# Minibinder mutations against MJ1548

The target is the putative RNase MJ1548 from Methanocaldococcus jannaschii.

Target sequence: MRLQKGLYYISLQVCVDITMDVVAMLVKDIGLNVEDDYTNIKKLLKHDVITKDEATLLKQYNRLRNAIVHKYDKIKLRSCKRRFKKN

Starting binder, the first template: MPFKSLEELEEILARTQKKKEIVEALGELSPELKEPYKLAMQILNRYEKMVKRQIKEAEEEEN

Co-folded model of the target and the binder:
């Protein structure tokens, strides 16, 4: 069960990465420069390629991915240290 | 004055359709992530429809 939580977070990261790749592809296709994910979402909204509700959801998914990556890295570091100090 | 040639529009369509195939496949493999993949597919479907319309208009202008 706890191993499946880790796989879920990796799968979520991949999903958001692919979704942001779609956003970047569309920014390029409409003739605009590709920048960071948040800026790209705002560009698509400004040019009416996506709706406001869609932009809100995309921004939320981007924030969720960034929070998960940070938390996941901290957990890995603490696990390694504990084993080494037992003796 | 932005313009896109028929060749460019066809390349955009092919790229869009390939991305749709990838997103659809990943969404079916990850049902717990259905909602974000559905969002990506919704955006791609609407964009594909627009590109197809532009291709049709470009073909009609070549009289």
């Amino acid at each position: 069960m706890r191993l499946q939580k880790g796989l879920y977070y990796i799968s979520l990261q991949v999903c958001v990465d692919i979704t942001m790749d779609v956003v970047a592809m569309l920014v390029k296709d409409i003739g605009l420069n590709v920048e960071d994910d948040y800026t790209n979402i705002k560009k698509l909204l400004k040019h009416d390629v996506i709706t406001k509700d869609e932009a809100t959801l995309l921004k939320q998914y981007n924030r969720l991915r960034n929070a998960i990556v940070h938390k996941y890295d901290k957990i890995k570091l603490r696990s390694c240290k504990r084993r080494f100090k037992k003796n | 004055m932005p313009f896109k040639s028929l060749e460019e529009l066809e390349e955009i369509l092919a790229r869009t359709q390939k991305k749709k195939e990838i997103v659809e496949a990943l969404g079916e493999l990850s049902p717990e992530l259905k909602e974000p993949y559905k969002l990506a597919m919704q955006i791609l479907n609407r964009y594909e429809k627009m590109v197809k319309r532009q291709i049709k208009e470009a073909e009609e202008e070549e009289n």

Binding has not been measured; all structures and outcomes here are computed predictions.

## Mutant 1

The binder changes T to I at position 16, R to K at 46 and Y to R at 47. T16 grazes target M25, R46 bonds to target V49 and E54, and Y47 contacts target L26 and D29.

With these mutations, the complex is predicted to form less readily. K46 and R47 pair with target E54 and D29, but the binder shifts and loses other D29 contacts, a likely cost. The template stays.

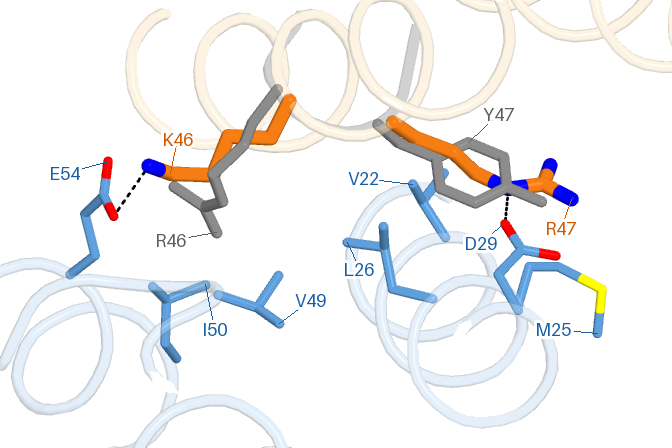
Y to R at 47 and R to K at 46 near target D29 and E54, with the old binder overlaid on the new pose (old side chains gray, new orange, target blue). In every panel, a dashed line is a polar contact in that particular model; the text follows the consensus of the predictions, so the two can differ.

## Mutant 2

This mutant changes R to W at position 15, A to H at 40 and Y to R at 47. R15 and Y47 bond to target D29; A40 grazes target T19.

The predicted complex is far looser than the template's. W15 and R47 still engage target D29, and H40 hydrogen-bonds to target T19. Burying polar groups may cost more than these bonds repay.

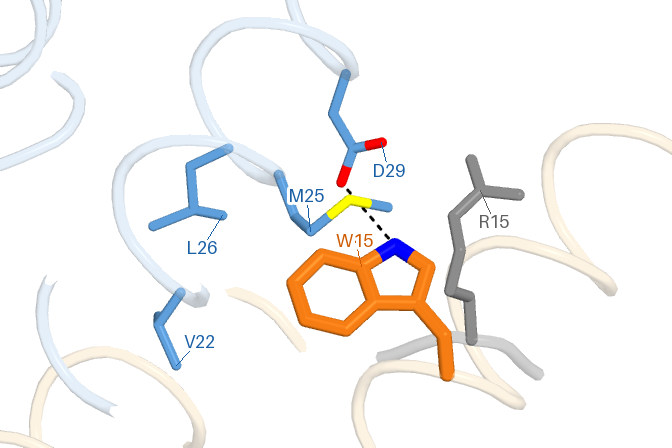
R to W at 15 beside target M25, L26 and D29.

## Mutant 3

The mutations are L to Q at position 33, P to L at 36 and Y to F at 47. L33 lies against target Y8, S11, L12 and C15, P36 against target C15 and Y61, and Y47 against target L26 and D29.

The modelled interface becomes stronger, making this the template. Q33 hydrogen-bonds to target Y8's backbone and S11, L36 adds target V16 and T19, and F47 trades a hydrogen bond for packing against target I30. Any of these could help.

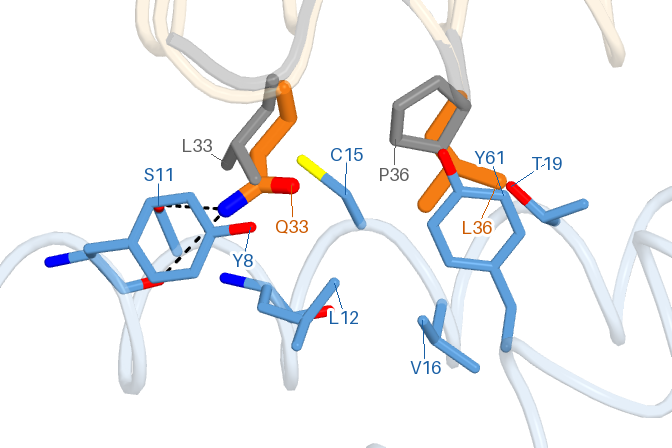
L to Q at 33 and P to L at 36 near target S11, C15 and Y61.

## Mutant 4

The binder changes E to D at position 35, L to E at 39 and R to W at 46. E35 grazes target Y61, L39 touches target E54, L57, L58 and Y61, and R46 pairs with target E54.

The complex is expected to form far less readily, and no reliable pose emerges. Removing a salt bridge while placing an acid near target E54 and its hydrophobic neighbors plausibly hurts.

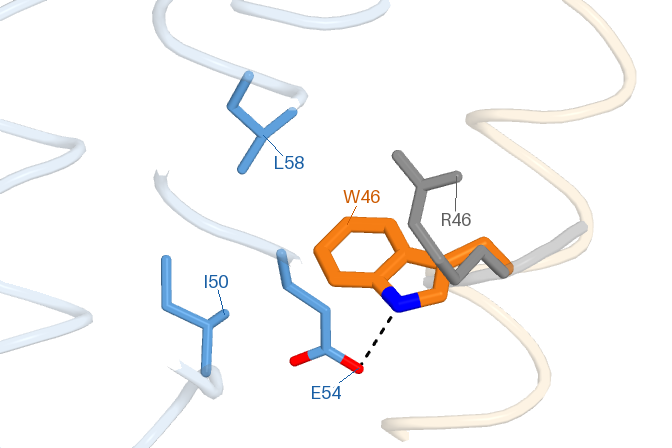
R to W at 46 with target I50, E54 and L58, old binder overlaid on the new pose.

## Mutant 5

This mutant changes K to L at position 19, E to G at 32 and E to D at 35. K19 touches target V22 and M25, E32 contacts target Y8 and S11, and E35 grazes target Y61.

The computed complex is looser than the template's. L19 keeps only target M25, and positions 32 and 33 lose their hydrogen bonds to target S11, probably weakening the fit.

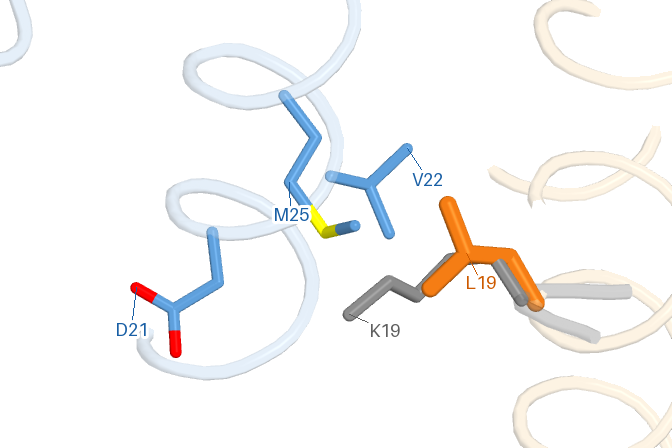
K to L at 19 near target D21, V22 and M25.

## Mutant 6

The mutations are L to M at position 26, A to M at 40 and I to K at 43. Binder L26 touches target I18, A40 grazes target T19, and I43 meets target I50 and E54.

The predicted interface becomes much weaker. Both methionines find contacts and K43 pairs with target E54, but a charge against hydrophobic target I50 may be costly.

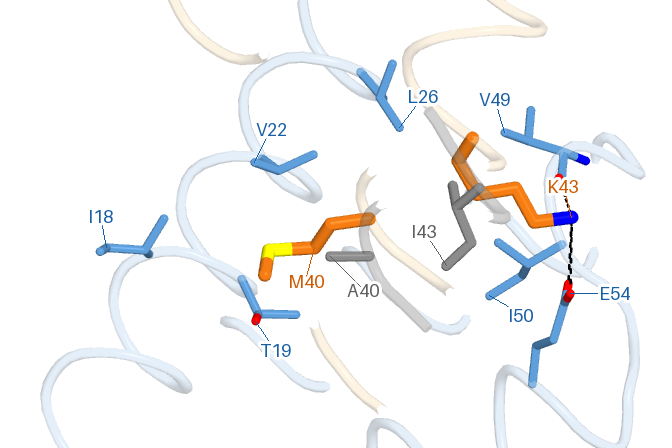
I to K at 43 and A to M at 40 near target T19, I50 and E54.

## Mutant 7

The binder changes S to L at position 30, E to Y at 32 and L to R at 36. S30 grazes target S11 and C15, E32 contacts target Y8 and S11, and L36 covers target C15, V16, T19 and Y61.

The complex is predicted to form more readily, and this becomes the template. L30 and Y32 contact little. R36 hydrogen-bonds to target S11 and Y61, while Y37 settles against target C15 and I18, possibly explaining the gain.

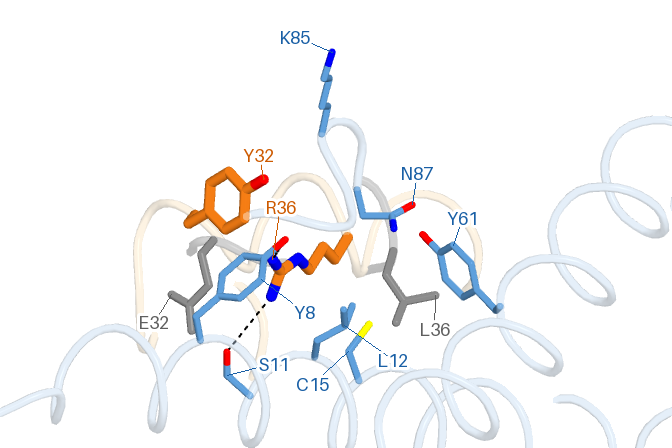
L to R at 36 and E to Y at 32 with target Y8, S11 and Y61.

## Mutant 8

This mutant changes K to Y at position 4, R to L at 36 and M to K at 50. K4 contacts target D29 and I30, R36 bonds to target S11 and Y61, and M50 has no consistent partner.

The modelled complex is about as tight as the template's, so the template stays. Y4 adds a hydrogen bond to target G31's backbone, perhaps offsetting contacts lost at positions 36 and 37.

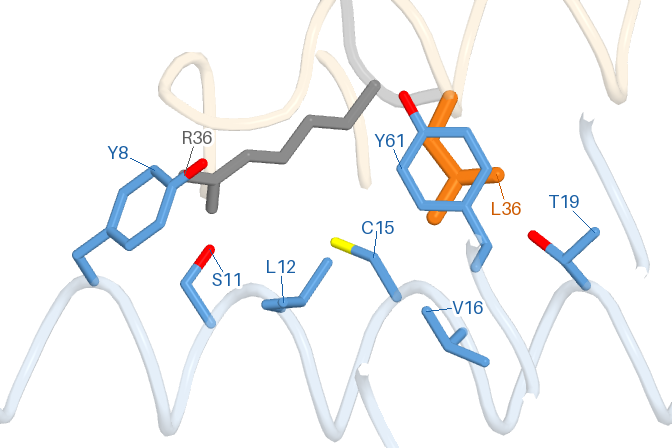
R to L at 36 near target S11, C15 and Y61.

## Mutant 9

The mutations are K to L at position 19, R to L at 36 and Q to R at 42. K19 pairs with target D21, R36 bonds to target S11 and Y61, and Q42 to target E54.

The interface is expected to become far weaker. R42 pairs with target E54, but L19 cannot pair with target D21, and Y37 loses its packing. Mutant 8 tolerates L36, casting suspicion on L19 or R42.

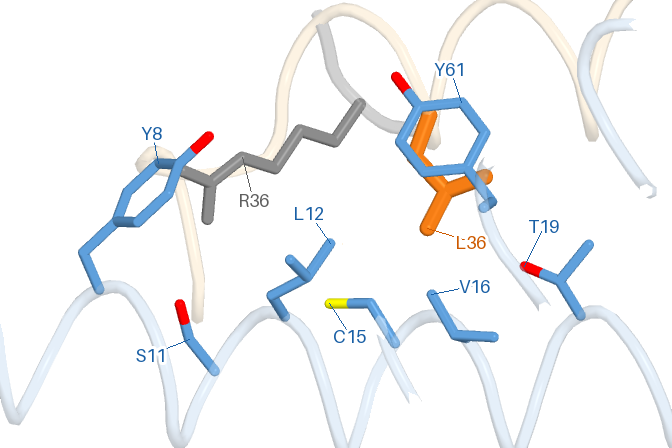
R to L at 36 near target V16, T19 and Y61.

## Mutant 10

The binder changes K to Y at position 4, E to Q at 8 and A to L at 40. K4 contacts target D29 and I30, E8 has no lasting contact, and A40 grazes target T19 and V22.

The complex is predicted to form more readily, giving a new template. Y4 hydrogen-bonds to the target backbone at D29 and G31, Q8 stays free, and L40 nestles against target I18, T19 and V22. Filling that largely nonpolar space probably contributes.

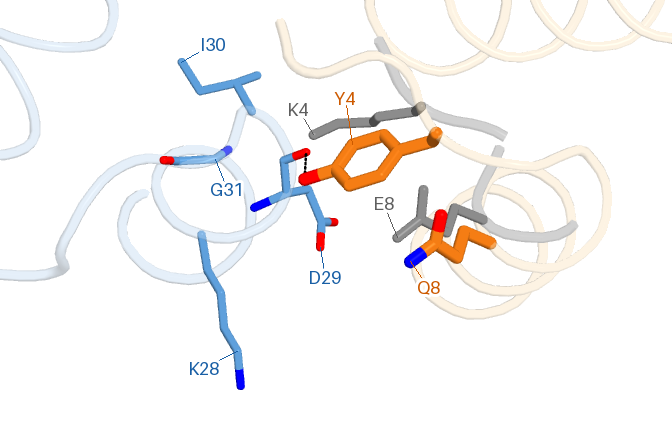
K to Y at 4 and E to Q at 8 with target D29 and G31.

## Mutant 11

This mutant changes Y to R at position 4, Q to N at 42 and I to Y at 43. Y4 bonds to target D29 and G31, Q42 to target E54, and I43 touches target I50 and E54.

The predicted complex is far looser than the template's, with no dependable pose. Tyrosine may crowd target I50, and asparagine may fall short of target E54.

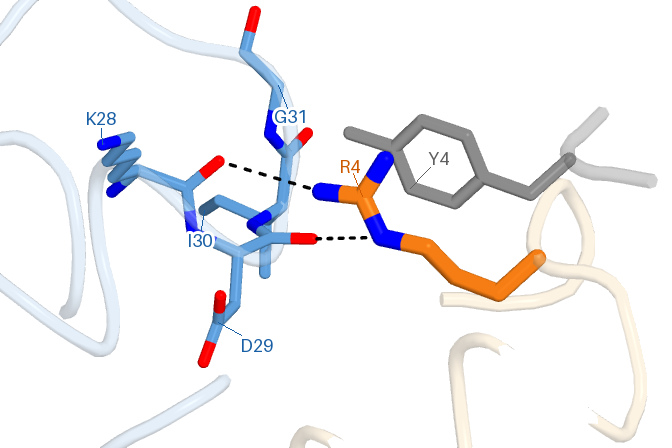
Y to R at 4 with target D29, I30 and G31.

## Mutant 12

The mutations are V to Y at position 23, Q to S at 33 and F to D at 47. V23 grazes target I18 and V22, Q33 bonds to target S11, and F47 covers target L26, D29 and I30.

The computed interface becomes much weaker, and the binder's placement is uncertain. Repulsion between D47 and target D29 is one possible cause.

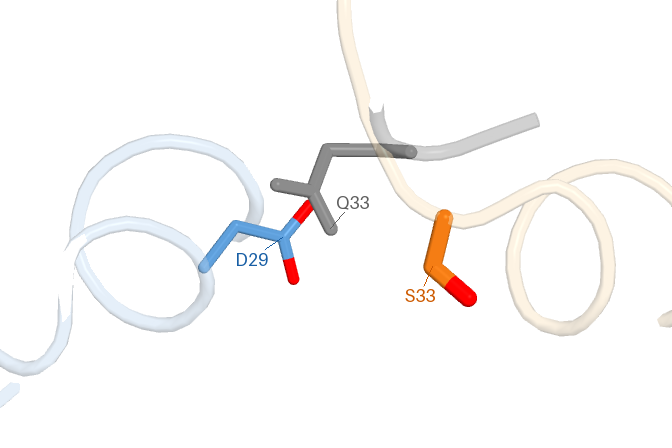
Q to S at 33 with target D29, old binder overlaid on the new pose.

## Mutant 13

The binder changes Q to L at position 33, R to P at 36 and L to A at 40. Q33 bonds to target S11, R36 touches target L12, C15 and Y61, and L40 covers target I18, T19 and V22.

The complex is expected to form less readily. P36 gains a backbone bond to target T19, but L33 keeps only target L12 and A40 hardly reaches the target, suggesting that lost packing matters.

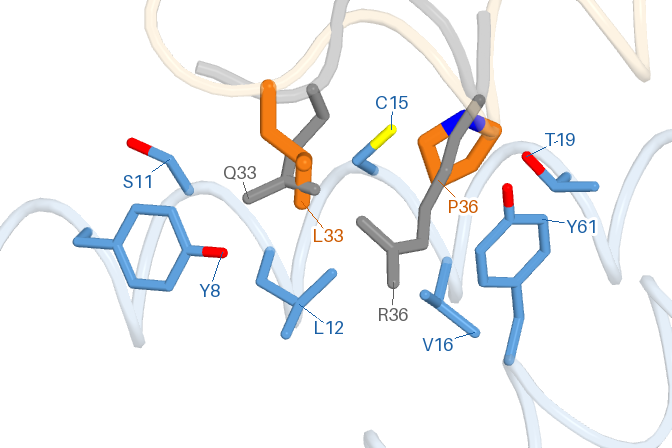
R to P at 36 and Q to L at 33 near target L12, C15 and T19.

## Mutant 14

This mutant changes Y to H at position 4, L to V at 26 and R to I at 36. Y4 bonds to target D29 and G31, binder L26 touches target V14 and I18, and R36 meets target L12, C15 and Y61.

The modelled complex is far looser than the template's. The replacements lose target G31, V14 and L12 respectively, probably because they are shorter.

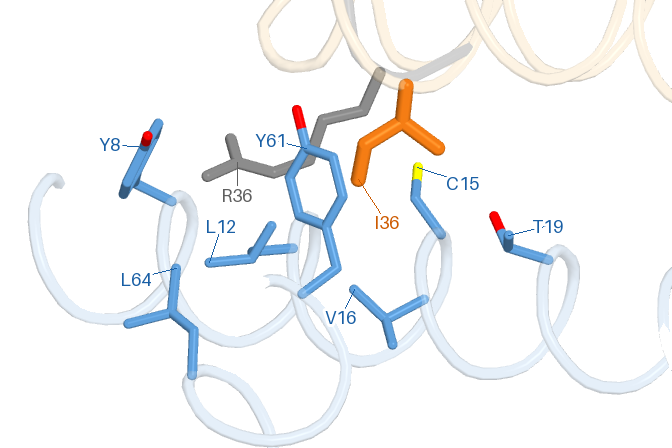
R to I at 36 near target L12, C15 and Y61.

## What the predictions favor

Mutant 10 is the best design, predicted to bind far better than the start. It carries the mutations of mutants 3, 7 and 10, with R replacing L at 36.

Final sequence: MPFYSLEQLEEILARTQKKKEIVEALGELLPYQKERYKLLMQILNRFEKMVKRQIKEAEEEEN

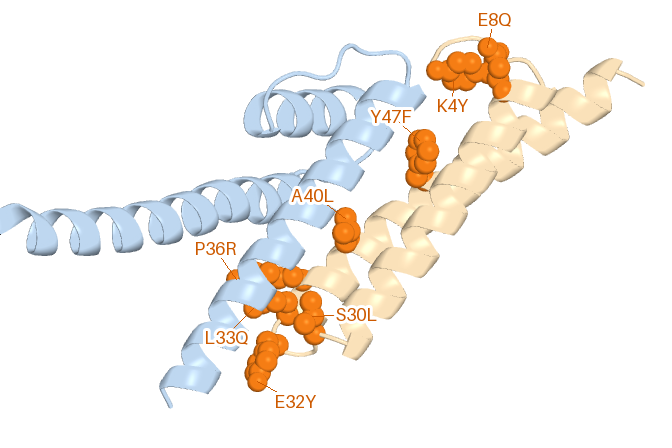
The final complex, with the target pale blue, the binder pale orange and side chains differing from the start as orange spheres.

No mutation is tested alone, so individual preferences are inferred. The predictions favor hydrophobic binder residues L26, L39, L40, I43 and F47 against the target's helices. Around them, binder R15, K19 and R46 pair with target D29, D21 and E54. Binder Y4, Q33 and Q42 supply hydrogen bonds, and long R36 spans target L12, C15 and Y61. The predictions disfavor designs with charges at binder positions 39, 43 or 47, leucine at 19, or shortened side chains at 26 or 40.